# Minibinder variants against the Sp110 bromodomain

Our target is the bromodomain of human Sp110 nuclear body protein.

Target sequence: SGSQQCHHVSKTLERQMQPQDQLIRDYGEPFQEAMWLDLVKERLITEMYTVAWFVRDMRLMFRNHKTFYKASDFGQVGLDLEAEFEKDLKDV

Starting binder: MSELEFLKKMIKIAIKYSELIIALYESIREKHGGLKKVAERRLAALNEIKEDIKKILKKLEAQ

A model of the two together, with the target as the first chain:
């Protein structure tokens, strides 16, 4: 009944979406996080990076992780890493 | 804590976070046969990025 109608709409949306978009819905933004890490790496290599810019980029990654993985076990690991990061920031 | 020591700690956190993302893509590879090739390409890229960041850390620690 109602759940069958929901499945038909969901299948239509899935056919319109790229594979990357479906991964985002199911697992959050893992591809975007990889892009952020690659950007962080390139900035570290070029020595164009300040501590402030690094902190900004890392905070953006943690915020994105938290938004997409919230209540899952994967989300909790991200929250623990974010808390470790913010603790170290207070010591500076 | 010096800015250098702070930066080393931040890089270590980035490495741990890359391992978390790698574990996610490993799960996708195992659970979603239609996405296996995509996940494998992402894993190869993520592992390379992680190893490059580790090399940066080693250089900083050696100095």
């Amino acid at each position: 009944s109602g759940s069958q109608q929901c499945h038909h709409v969901s299948k239509t949306l899935e056919r319109q979406m790229q594979p990357q978009d479906q991964l985002i819905r199911d697992y959050g933004e893992p591809f975007q996080e990889a892009m952020w890490l690659d950007l962080v790496k390139e900035r570290l290599i070029t020595e164009m990076y300040t501590v402030a810019w690094f902190v900004r980029d890392m905070r953006l990654m943690f915020r994105n992780h938290k938004t997409f993985y919230k209540a899952s076990d994967f989300g909790q690991v991200g929250l623990d890493l974010e808390a470790e990061f913010e603790k170290d920031l207070k010591d500076v | 804590m010096s800015e250098l020591e702070f930066l080393k700690k931040m890089i270590k956190i980035a490495i741990k976070y890359s391992e978390l993302i790698i574990a996610l893509y490993e799960s996708i590879r195992e659970k979603h046969g239609g996405l296996k090739k995509v996940a494998e390409r992402r894993l190869a890229a993520l592992n390379e990025i992680k190893e490059d960041i580790k090399k940066i850390l080693k250089k900083l620690e050696a100095q």

Every structure and binding outcome here comes from computation, not from measurement.

## I21Q

Let's begin in the binder's first helix, where Ile21 rests against the target's Glu33. Predicted affinity after I21Q is unchanged. This mutant cannot be placed reliably on the target, so we can't say what the glutamine does. The starting sequence remains our working design.

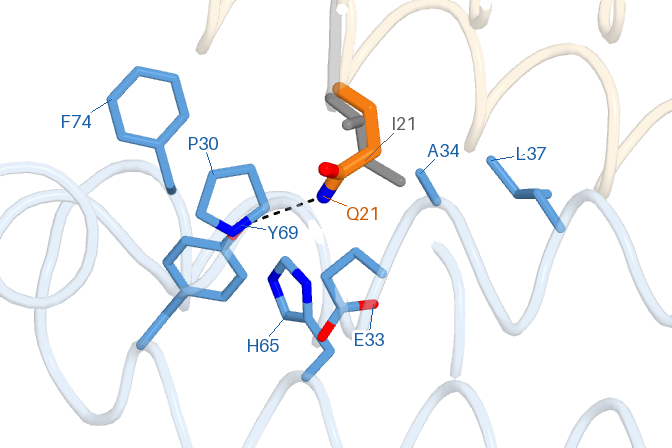
I21Q near target Glu33 and Leu37, with the old side chain gray, the new one orange and target residues blue. Dashes in these pictures mark polar contacts in a single prediction; a bond that most other predictions lack is treated as absent in the text.

## A14L, L24I and V38H

On the binder, Ala14 touches target Met58, Leu24 meets target Tyr69 and Phe74, and Val38, in the second helix, has no steady partner. With all three replaced, the mutant is predicted to perform far better than the working design.

Leu14 reaches target Leu37, Val40, Met58 and Met61, plausibly filling a hydrophobic hollow that alanine leaves open. Ile24 adds target Pro30, while His38 hydrogen-bonds to target Asp21 and touches the target's own Ile24. We can't divide the credit, and all three carry forward.

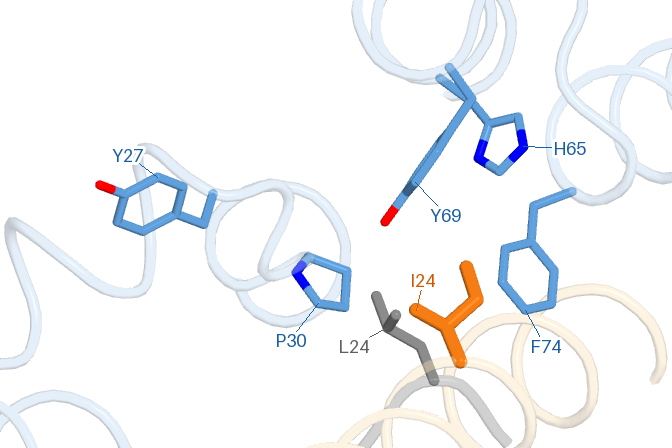
L24I beside target Pro30, Tyr69 and Phe74.

## K9W, Y17M and S18V

Along the binder's first helix, Lys9 grazes target Asp88 and Ser18 touches target Leu37. Tyr17 lies among target Leu37, Met61 and Leu81, hydrogen-bonding to His65. In modelled binding, this mutant is severely impaired, and we leave it behind.

The binder shifts: Trp9 meets target Phe54, Leu89 and Val92, Met17 moves to target Met58, Glu84 and Phe85, and Val18 hardly reaches Leu37. Losing the tyrosine's anchorage may be responsible, though the bulky tryptophan could also displace the helix.

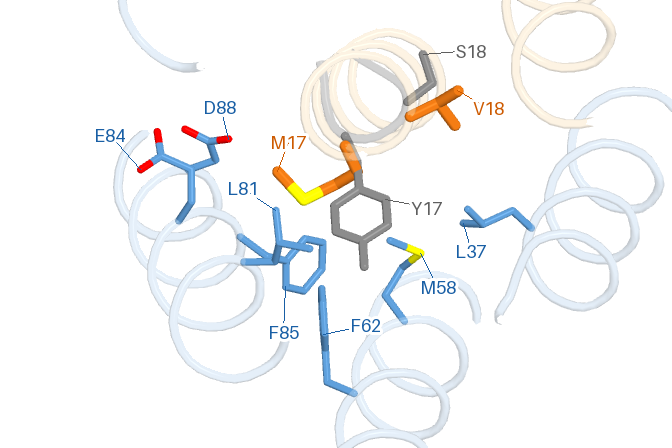
Y17M and S18V near target Leu37, Met58 and Phe85, with the old binder overlaid on the new pose.

## H38V and I49V

In the second helix, binder His38 contacts target Asp21 and Ile24, and binder Ile49 contacts target Leu37, Asp38 and Lys41. We try valine at both, and binding holds steady in the model.

Val38 finds target Tyr27, and Val49 gives up Lys41. The histidine's hydrogen bond therefore looks dispensable. The working design stays as it is.

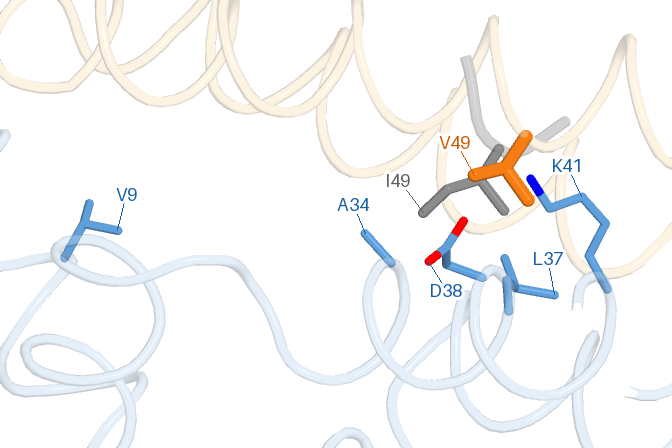
I49V beside target Leu37, Asp38 and Lys41.

## I24M

Binder Ile24 sits against target Pro30, Tyr69 and Phe74. The model suggests that I24M leaves affinity where it was. Methionine keeps both aromatic partners and trades Pro30 for target Tyr27, apparently an even exchange of nonpolar surface. We keep isoleucine.

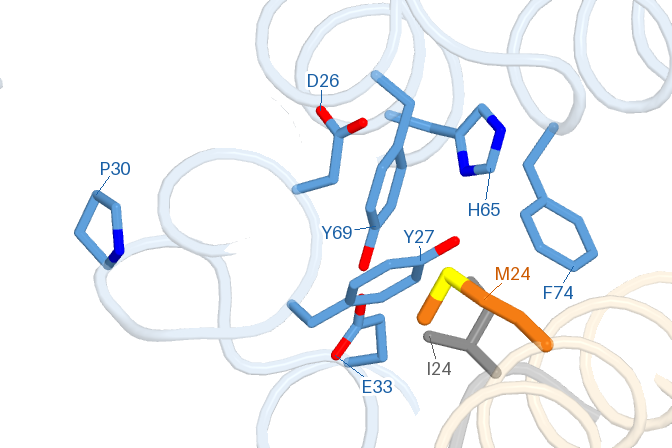
I24M among target Tyr27, Pro30, Tyr69 and Phe74.

## I21Q and S27F

Here binder Ile21 touches target Pro30 and Glu33, and Ser27, farther along the same helix, only brushes target Phe74. Predicted affinity after the two replacements is improved.

Gln21 lies against target Leu37, Phe27 settles onto Phe74, and binder Arg42 gains a salt bridge to target Asp38. Since I21Q alone makes no clear difference in the starting design, the aromatic pairing is the likelier explanation, though S27F is not tested alone. Both join the working design.

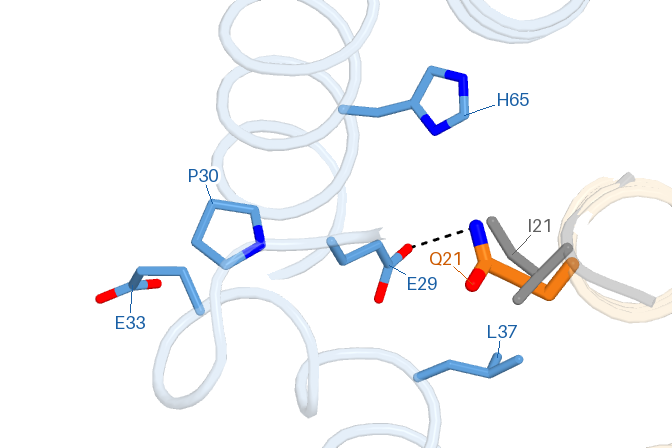
I21Q with target Pro30, Glu33 and Leu37.

## I28L and H32M

Binder Ile28, late in the first helix, and His32, in the following loop, both lean on target Tyr27. This mutant is expected to perform on a par with the working design. Both new side chains meet target Met17 instead, perhaps swapping one modest contact for another. Neither is retained.

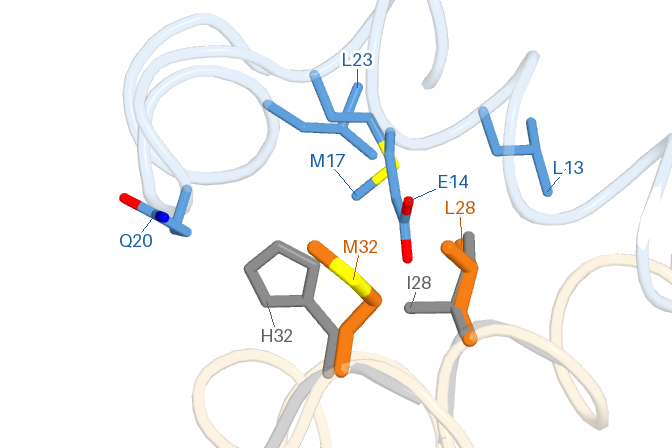
I28L and H32M near target Met17, with the old binder overlaid on the new pose.

## Y17R, L20E and Y25M

Binder Tyr17 hydrogen-bonds to target His65 amid hydrophobic neighbors, Leu20 covers target His65, Phe74 and Val77, and Tyr25 lacks a consistent partner. In computed binding, this mutant is greatly impaired.

Yet Arg17 forms a salt bridge with target Glu33, both Arg17 and Glu20 hydrogen-bond to His65, and Met25 meets target Pro30 and Phe31. Why isn't that enough? Burying charges means stripping away their water, and the new bonds probably don't repay that cost. No single replacement can be blamed, and we keep none.

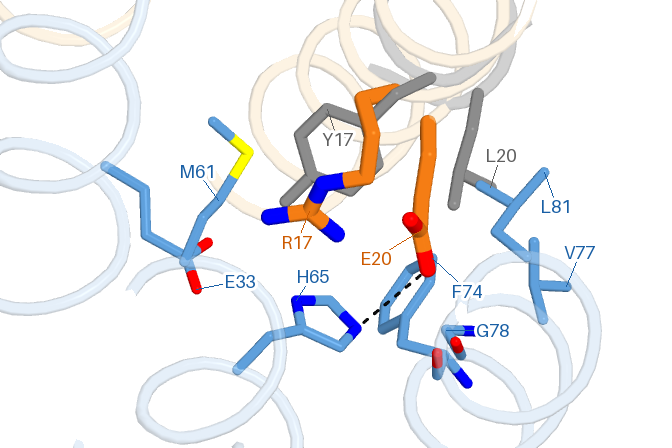
Y17R and L20E around target Glu33, His65 and Val77.

## M1Y, I11D and R41L

At the binder's tip, Met1 contacts target Asp88 and Asp91, with a backbone hydrogen bond to the latter. Binder Ile11 skims target Phe54, and Arg41, in the second helix, makes no lasting contact. We replace all three, and modelled binding holds steady.

Tyr1 and Asp11 only graze target Asp91 and Leu44, respectively, while Leu41 finds target Leu13. These positions seem peripheral, and the working design stands.

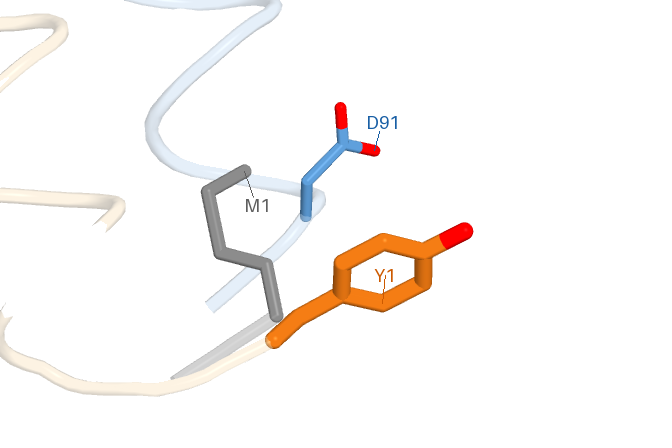
M1Y beside target Asp91, with the old binder overlaid on the new pose.

## Q21E

Binder Gln21 currently rests on target Leu37. The model suggests that Q21E leaves affinity about the same. The new glutamate sits near target Glu33, where we would expect repulsion, so the contacts don't readily explain this tolerance. Glutamine stays.

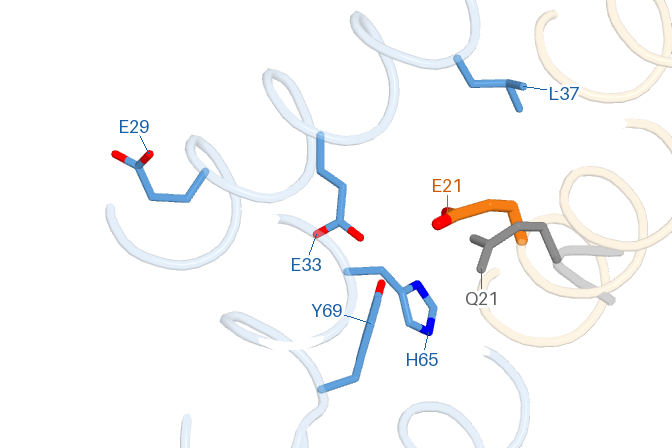
Q21E near target Glu29, Glu33 and Leu37.

## M10G

Binder Met10, in the first helix, lies against target Phe54, Phe85 and Asp88. Predicted affinity after M10G is improved.

Glycine makes only glancing contact with target Phe54, Met58 and Phe85, while binder Phe6 now reaches Phe85. Removing methionine may relieve crowding, but glycine usually destabilizes helices, and the contacts don't fully explain the gain. Gly10 enters the working design.

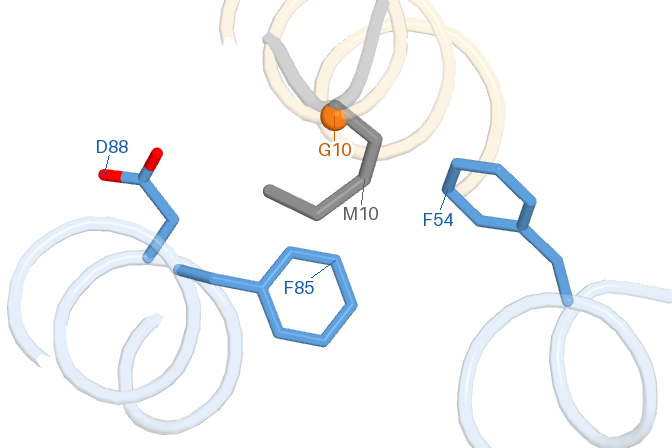
M10G facing target Phe54, Phe85 and Asp88.

## L14G and Y25V

Binder Leu14 nestles among target Leu37, Val40, Met58 and Met61, while Tyr25 touches target Pro30. This mutant is predicted to perform worse than the working design.

Gly14 scarcely reaches Leu37 and Met58, and Val25 just brushes Pro30. Emptying the hydrophobic hollow is a plausible cause, although the valine may contribute. We discard both replacements.

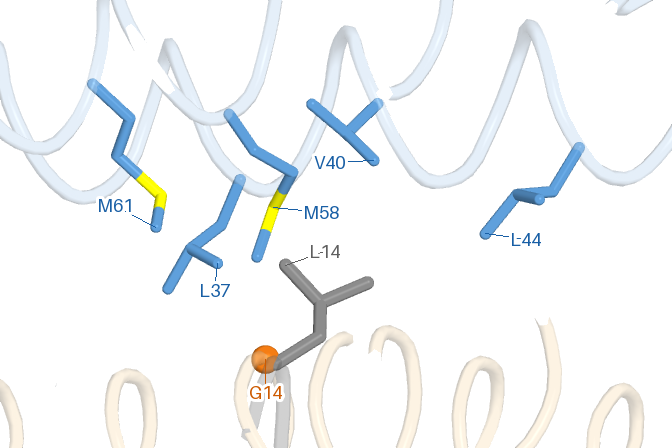
L14G among target Leu37, Val40, Met58 and Met61.

## I11V, Q21R and H32R

Binder Ile11 now touches target Leu44, Gln21 hydrogen-bonds to target Glu33, and His32 meets target Leu23. As for predicted binding, this mutant is unchanged.

Val11 keeps Leu44, Arg21 forms salt bridges with target Glu29 and Glu33, and Arg32 hydrogen-bonds to the backbone of target Ile24. Water may screen charges around position 21, which would also fit the glutamate result. None carries forward.

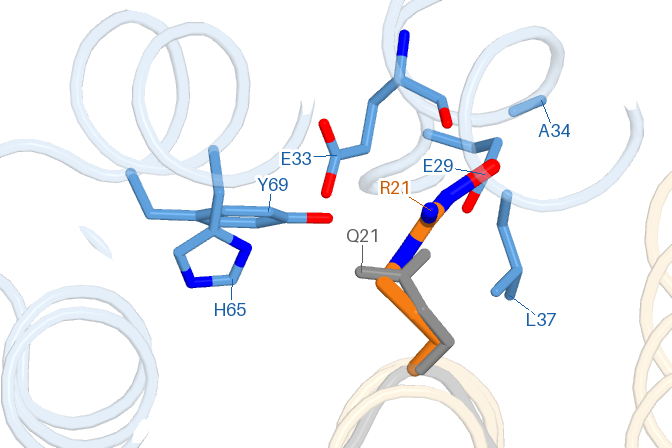
Q21R near target Glu29 and Glu33.

## K16N

Binder Lys16 lies along target Leu81 and forms a salt bridge with target Glu84. We try asparagine, and computed binding holds steady. Asn16 keeps the Leu81 contact without the bridge, suggesting that this charge pair adds little. Lysine stays.

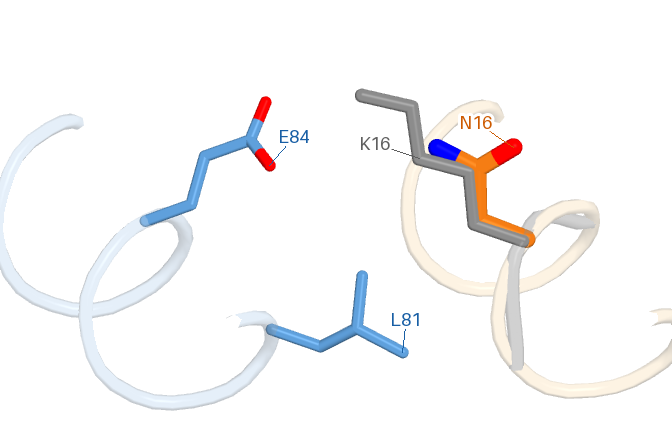
K16N beside target Leu81 and Glu84.

## The design with M10G, A14L, I21Q, L24I, S27F and V38H

The best design overall comes from the M10G mutant and is predicted to bind far better than the start.

Its sequence: MSELEFLKKGIKILIKYSELQIAIYEFIREKHGGLKKHAERRLAALNEIKEDIKKILKKLEAQ

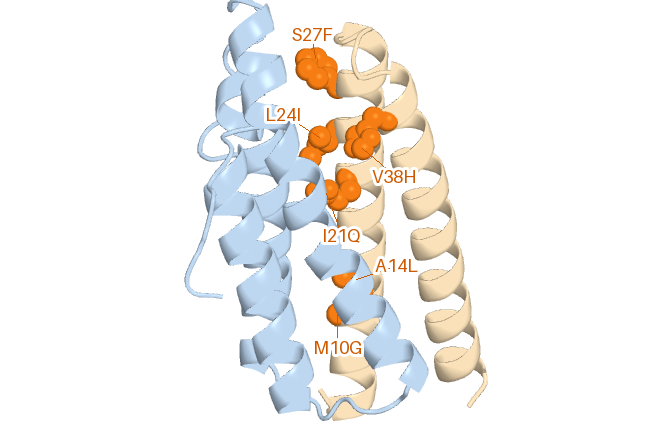
The whole complex, target pale blue and binder pale orange, with side chains that differ from the start as orange spheres.

So what does this target want? The predictions favor a largely hydrophobic face on the binder's first helix. Phe6 lies by target Val51, Val55 and Phe85, Leu14 fills the hollow at target Met58 and Met61, and Tyr17 offers target His65 both a ring and a hydrogen bond. Leu20, Ile24 and Phe27 gather around target Phe74. At position 10, glycine is favored over methionine. From the second helix, Ile49, Ile53 and Ile56 add nonpolar support along target Leu37, Lys41 and Leu44.

Binder positions 11, 21, 32 and 38 appear permissive, and extra salt bridges bring no evident predicted gain. The models disfavor mutants that remove Tyr17, put charges at 17 and 20, or strip the side chain from 14, though each warning rests on replacements made in combination.